Minibinder design against an NAD-dependent epimerase/dehydratase family protein

The target is an NAD-dependent epimerase/dehydratase family protein from Microbacterium lacticum, or possibly one domain of it.

Target sequence: MSNDDAPAVFVTGATGDVGSAVVRHLQAKGQRVVGAVRPGSSARLLDGVEAREFAFGPDVAAHRAALAGCDRLFLLRPPAIEDVQRQLFPVIDAALDTGIRQIV

Starting 80-residue binder: GRERRARRAAELLADPGPDRPTVVRSADPDVPPVVSFPARRMSDAERARLKRVVEAQARGDDRAVLEELAERGPVIVINQ

Backbone model:
């Protein structure tokens, strides 16, 4: 029912304590939310939240595809990330390539 | 702590406000700062700055985050 063409907020870490709370607050504000889930995960997202496969890493093209239809990004670094340049920077590059207007 | 951080992040994402970086700091030491970057039409220098801020966040160096943001112009700082 929502306008599927409306820009969404992409929320990394959407199944964690902080990310799930971000999703809740965004939904309460009427925002369309896409929640990132790791490939192969059975983690649940809140009703009405689109789940999309995503993992930090070097594959910029995969990140561009994951961010399709989103114009804002919540970027929560997982504690296990040891190589920010290899695992986080490609996500930032994809976001800037796809026209993300804000990163938080 | 985590709820307040999440609420602030959602507020910034729902209403991005001015076209300037924004830092929301908390008096609670367990709550890391929330940093919002406007990302439209970033120059190469602005992309590099964003990446340096992300590196500083990853190592927990909140002073370096603020120093990087302040180097290039006004930064909105909200203390809570």
């Amino acid at each position: 029912m929502s306008n599927d063409d409306a820009p969404a907020v992409f929320v990394t870490g959407a199944t964690g304590d902080v990310g799930s709370a971000v999703v809740r607050h965004l939904q309460a504000k009427g925002q369309r939310v896409v929640g990132a889930v790791r490939p192969g995960s059975s983690a649940r997202l809140l009703d009405g939240v689109e789940a999309r496969e995503f993992a930090f890493g070097p594959d910029v093209a995969a990140h561009r595809a994951a961010l399709a239809g989103c114009d804002r990004l919540f970027l929560l670094r997982p504690p296990a990330i040891e190589d920010v340049q290899r695992q986080l920077f490609p996500v930032i590059d994809a976001a800037l390539d796809t026209g993300i207007r804000q990163i938080v | 702590g985590r709820e307040r951080r999440a609420r602030r992040a959602a507020e910034l994402l729902a209403d991005p406000g001015p076209d300037r970086p924004t830092v929301v700091r908390s008096a609670d030491p367990d709550v890391p700062p929330v940093v919002s970057f406007p990302a439209r039409r970033m120059s190469d220098a602005e992309r590099a700055r964003l990446k340096r801020v992300v590196e500083a966040q990853a190592r927990g160096d909140d002073r370096a985050v603020l120093e990087e943001l302040a180097e290039r112009g006004p930064v909105i700082v909200i203390n809570q």

The target's site has a helical face around V18 to K29, strands carrying F74 and Q102 to V104, and another helical face around F89 to L96. The binder lays helix 1 on the first face, pairs strand 2 with the target's I103, and sets helix 2 on the second face. All structures and outcomes here are computed predictions, and none comes from an assay. Each trial swaps binder residues in the best design so far, called the reference.

1. A10R with A58Q ranks worse than the starting reference. Binder Q58 hydrogen-bonds to the target's R77 and P78 backbone, but R10 loses alanine's contact with target L26, and helix 1 lets go of target K29 and Q31. Arginine may be too bulky here.

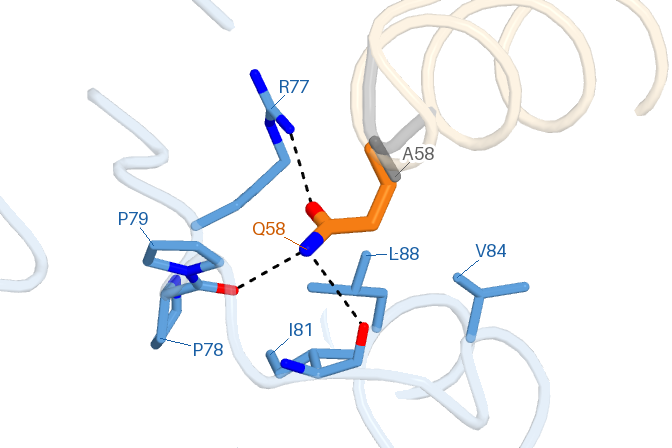
A58Q near target R77, P78, V84 and L88, with the old side chain gray, the new one orange and target residues blue. In every panel, a dashed line is a polar contact in that particular model; the discussion ignores those that don't recur across predictions.

2. E11D, L12F and L13K are together predicted to be deleterious. Binder L13 sits among target V9, L26, F74 and V104, whereas K13 only grazes target Q102. The pose shifts, and although D11 and F12 gain contacts, these probably cannot make up for emptying a hydrophobic pocket.

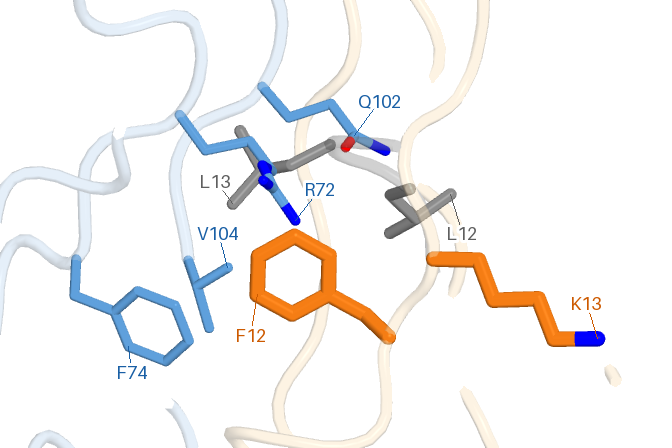
L13K and L12F near target R72, F74, Q102 and V104, with the old binder laid onto the new pose.

3. With A6L and K51R, the design is predicted to bind worse. Binder position 6 trades target A21 for V18, and the binder's A9 leaves target F74, as though leucine props the helix away. R51 keeps the salt bridge to target D93 but loses target I92.

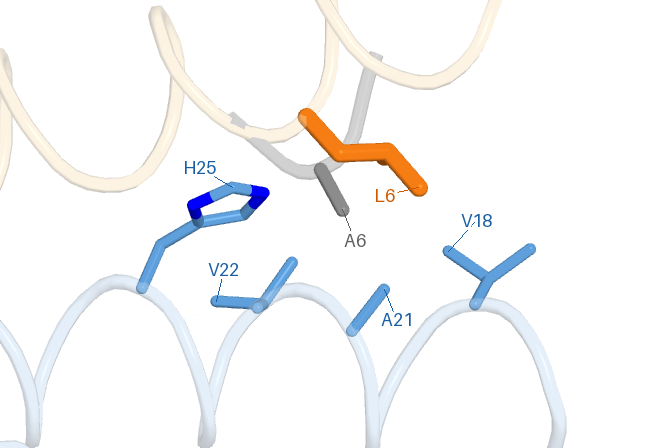
A6L beside target V18, A21, V22 and H25.

4. R7S, S36A and R40P rank worse. Binder S7 still meets target H25, but A36 lacks the hydroxyl that bonds to target Q102, and P40 hardly reaches target R101. Either loss could loosen the central strand.

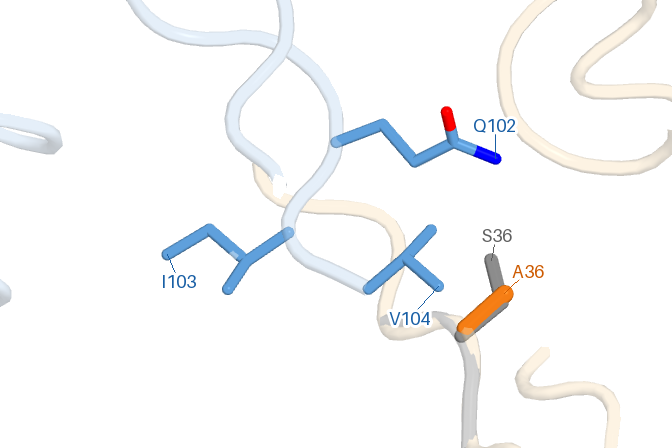
S36A beside target Q102, I103 and V104.

5. R5S, A14V and E55A rank better, and all three enter the reference. Binder V14 offers more nonpolar surface to the same target residues, K29 and Q31. A55 gives up a hydrogen bond to target Q85, while helix 2 gains packing on target L88 and L96. S5 has no stable contact. Better packing may explain the gain, but no swap is isolated.

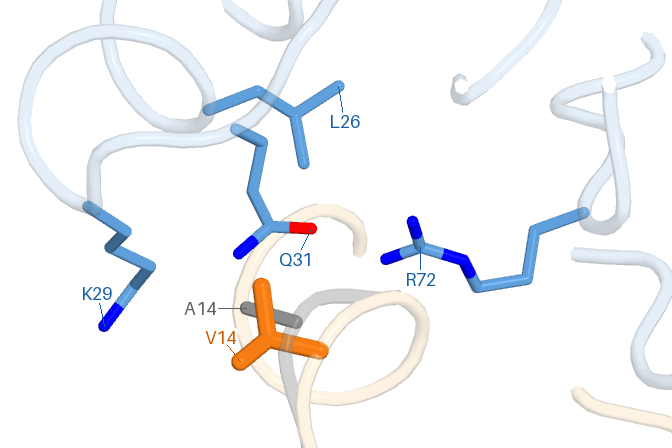
A14V near target L26, K29, Q31 and R72.

6. The combination of E3W, V14D and A39Y is predicted to be deleterious. Binder Y39 adds target L96 and I100, and D14 hydrogen-bonds to target Q31. However, W3 forfeits glutamate's salt bridge to target R24 and hydrogen bond to target H25, a plausible cost.

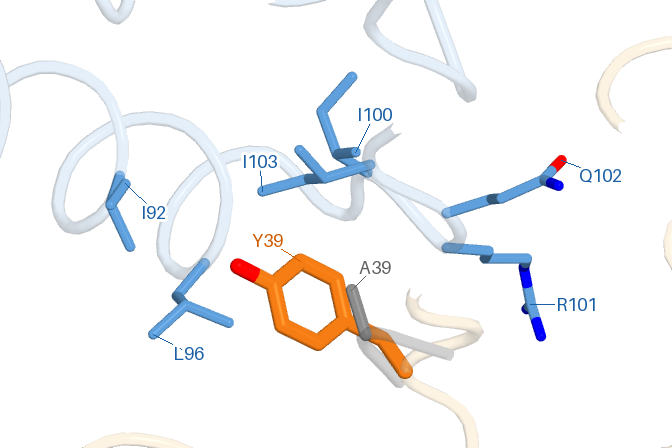
A39Y among target L96, I100, R101 and I103.

7. V14L with A55E ranks worse. Binder L14 extends to target L26 and E55 regains target Q85, but the binder's L50 and K51 lose target L96 and I92, respectively. That helix 2 packing may be worth more than the additions.

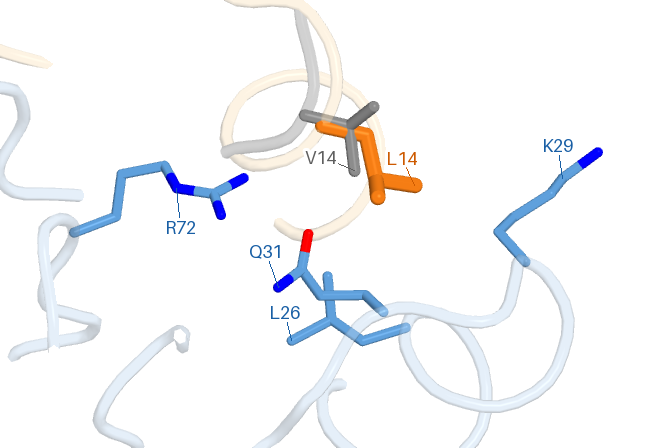
V14L near target L26, K29 and Q31.

8. With L50M and K51Y, the design is predicted to bind better and becomes the reference. The binder's flexible M50 keeps target I92 and L96 and also reaches I103. Y51 stays on target F89 and I92, replacing the salt bridge to D93 with a hydrogen bond. Both seem suited to a hydrophobic face with a polar rim.

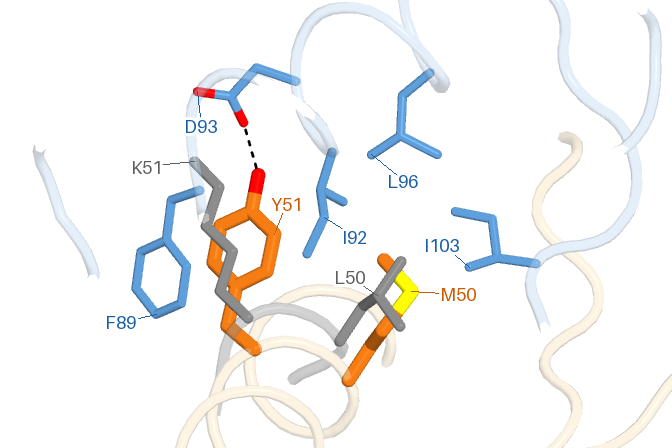
K51Y and L50M against target F89, I92, D93, L96 and I103.

9. V14L and M50L rank far worse. Binder L14 again adds target L26, while L50 retains only I92 of methionine's three target partners. Reduced packing is a likely cost, though L14 has now appeared in two losing designs and may contribute.

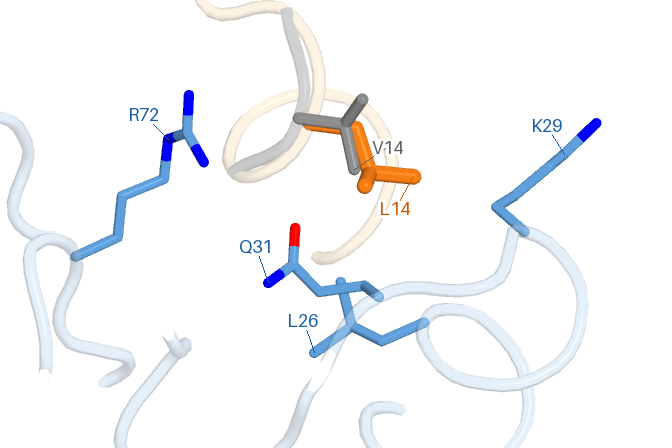
V14L beside target L26, K29, Q31 and R72.

10. E3L with R47L is predicted to be strongly deleterious. The complex cannot be modelled reliably, so the new contacts are unknown. Leucine cannot reproduce binder E3's polar bonds to target R24 and H25, and R47's contact with target L96 is also at risk.

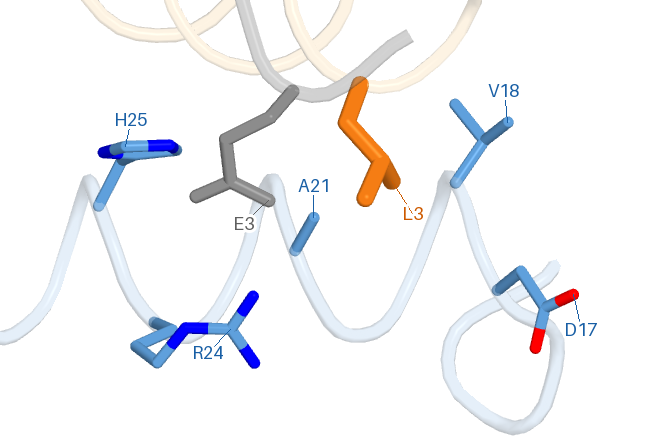
E3L near target A21, R24 and H25.

11. P18I and P38G rank far worse, with no dependable placement of the binder. Neither proline makes much contact in the reference, so contacts do not explain this. Proline restricts the backbone, and these swaps may disturb the binder's own shape.

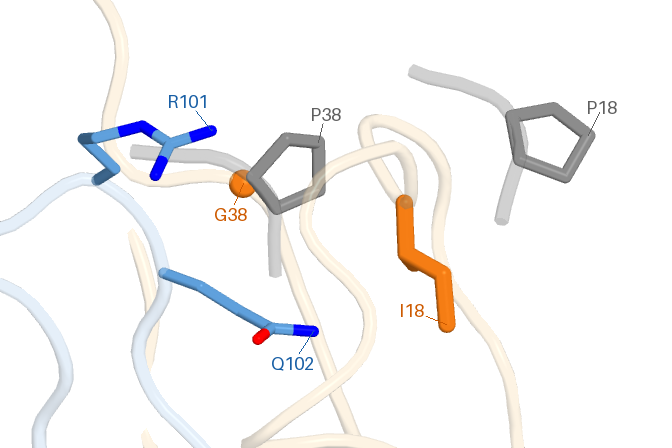
P38G and P18I, shown with target R101 and Q102.

12. With V35A and Q57G, the design is predicted to bind far worse. Binder position 35 remains peripheral, G57 gains a backbone hydrogen bond to target R77, and A55 loses target F89. These small changes hardly account for the drop. Weaker strand and helix propensities might.

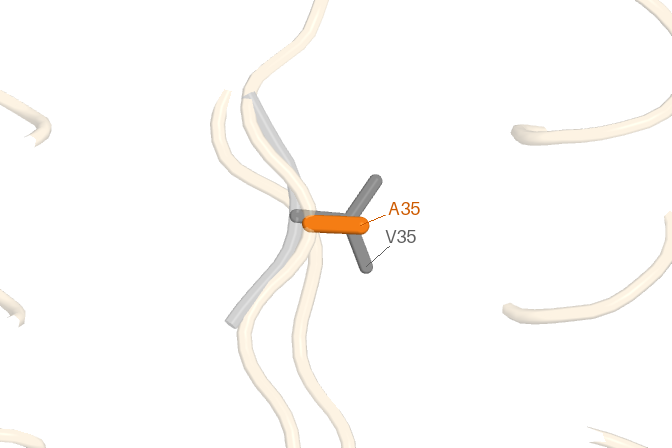
V35A, with no target residue near enough to draw.

13. R2K, D15Q and A55E are predicted to be neutral, and the reference stands. Binder K2 loses the salt bridge to target D17, while Q15 meets target R72 and E55 bonds to target Q85. Gains and losses may cancel.

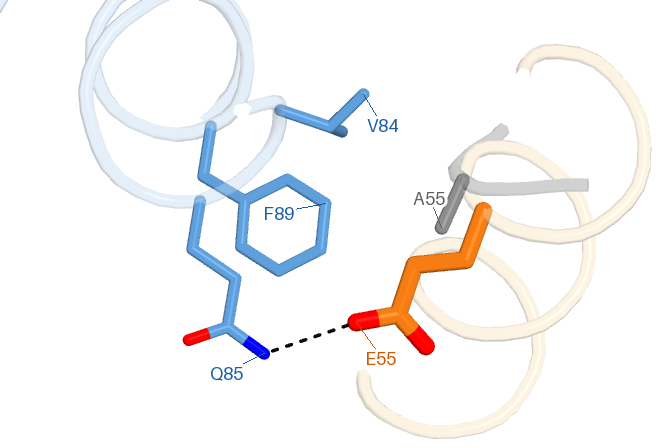
A55E near target V84, Q85 and F89.

14. R2M, E3Q and V34T rank about level with the reference and are not kept. Binder M2 leaves target D17 and V18, Q3 holds target R24 through a hydrogen bond, and T34 stays marginal. R2's salt bridge again looks dispensable, and a neutral polar residue may suffice at position 3.

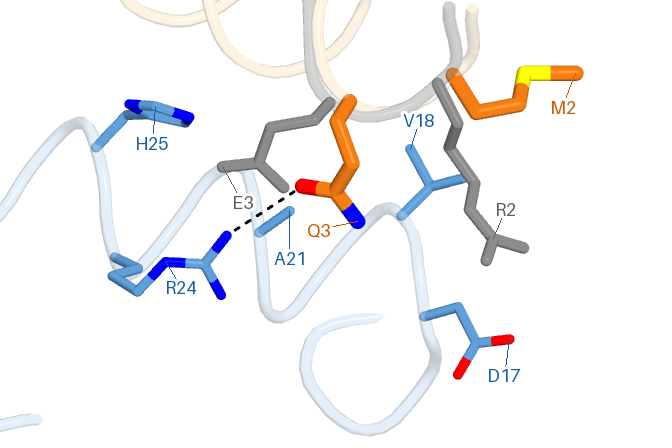
E3Q and R2M near target D17, V18, R24 and H25.

15. V35E, R47N and G60E rank far worse. The pose shifts, binder N47 loses target L96, and M50 comes off target I92 and L96. Neither glutamate finds a firm partner. Helix 2 appears unseated, though the responsible swap is unclear.

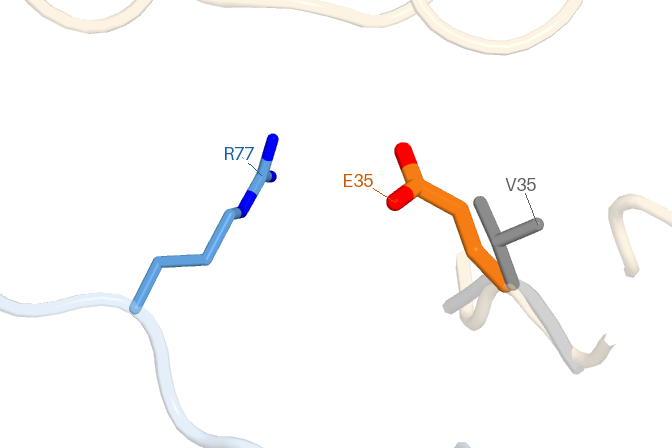
V35E, shown with target R77.

16. A9S with A58L is predicted to be strongly deleterious. Binder S9 still touches target F74, but brings a hydroxyl to a nonpolar surface. L58 finds no lasting contact, and M50 again loses target I92 and L96, suggesting that helix 2 is disturbed.

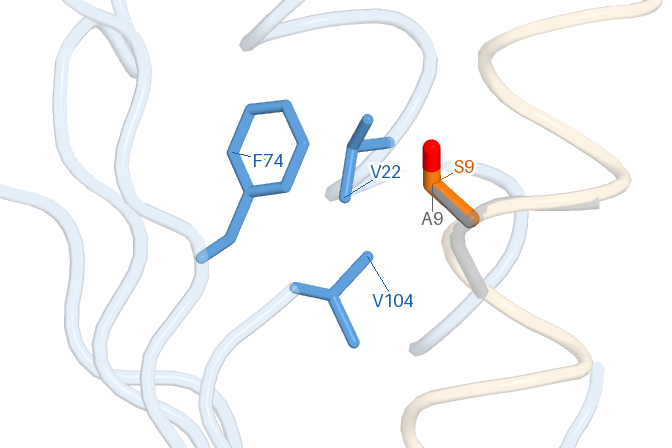
A9S near target V22, F74 and V104.

17. The design carrying F37A and A58E is predicted to bind far worse. Binder A37 keeps its backbone bonds and E58 forms a salt bridge with target R77, yet R47 and M50 both lose target L96. The F37 ring may support the binder's fold, or position 58 may need to stay small.

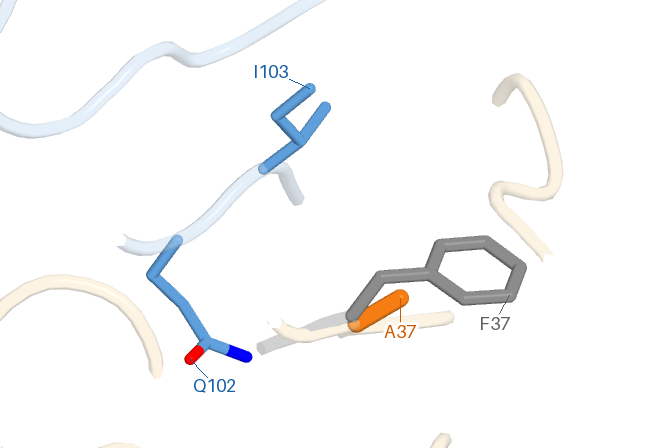
F37A beside target Q102 and I103.

18. P18A with M50L ranks worse. Binder position 18 has no stable contact either way, while L50 loses target L96 and I103, as in trial 9. This supports methionine at 50, although a loop effect from P18A cannot be excluded.

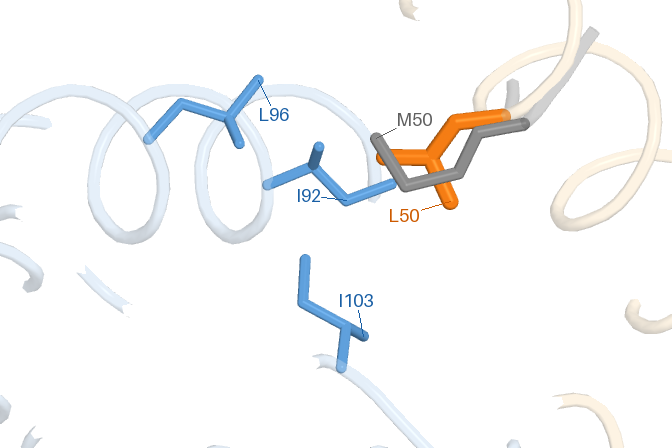
M50L against target I92, L96 and I103.

19. R7V and Y51R are predicted to be deleterious. Binder V7 keeps target H25. R51 forms a salt bridge with target D93 but loses target I92, as in trial 3, suggesting that packing matters more here than charge pairing.

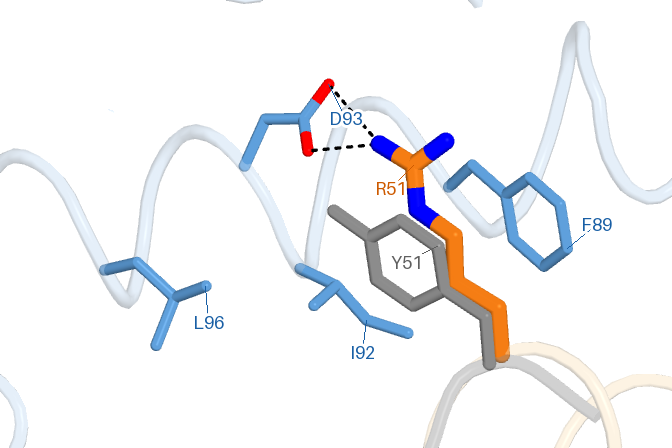
Y51R near target F89, I92 and D93.

The best design is the reference from trial 8, carrying R5S, A14V, L50M, K51Y and E55A. It ranks better than the start, and its interface is predicted with confidence.

Final sequence: GRERSARRAAELLVDPGPDRPTVVRSADPDVPPVVSFPARRMSDAERARMYRVVAAQARGDDRAVLEELAERGPVIVINQ

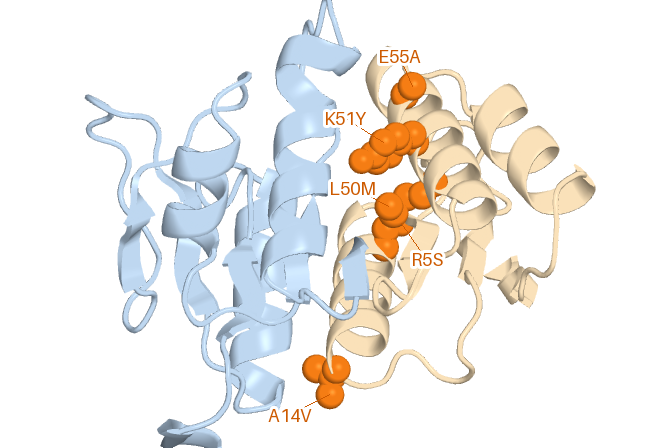
The final complex, with the target pale blue, the binder pale orange and side chains that differ from the start as orange spheres.

Since every trial combines swaps, what this target wants at each position is an inference. On binder helix 1, the predictions favor small residues at 6, 9 and 10, leucine at 13 in the hydrophobic pocket, valine at 14, and glutamate or glutamine at 3 facing target R24. In the middle, they favor keeping S36 and the backbone pairing of F37 and A39 with target I103 and R101. On helix 2, they favor M50, Y51 and V54 covering the hydrophobic face around target I92, with alanine at 55 and 58.

The predictions argue against a charge at binder position 13, a hydrophobic residue at 3, leucine at 14 or 50, arginine at 51 and replacement of R47. They also advise caution with binder P18, V35, P38 and Q57, which contact the target little but may hold the binder in shape.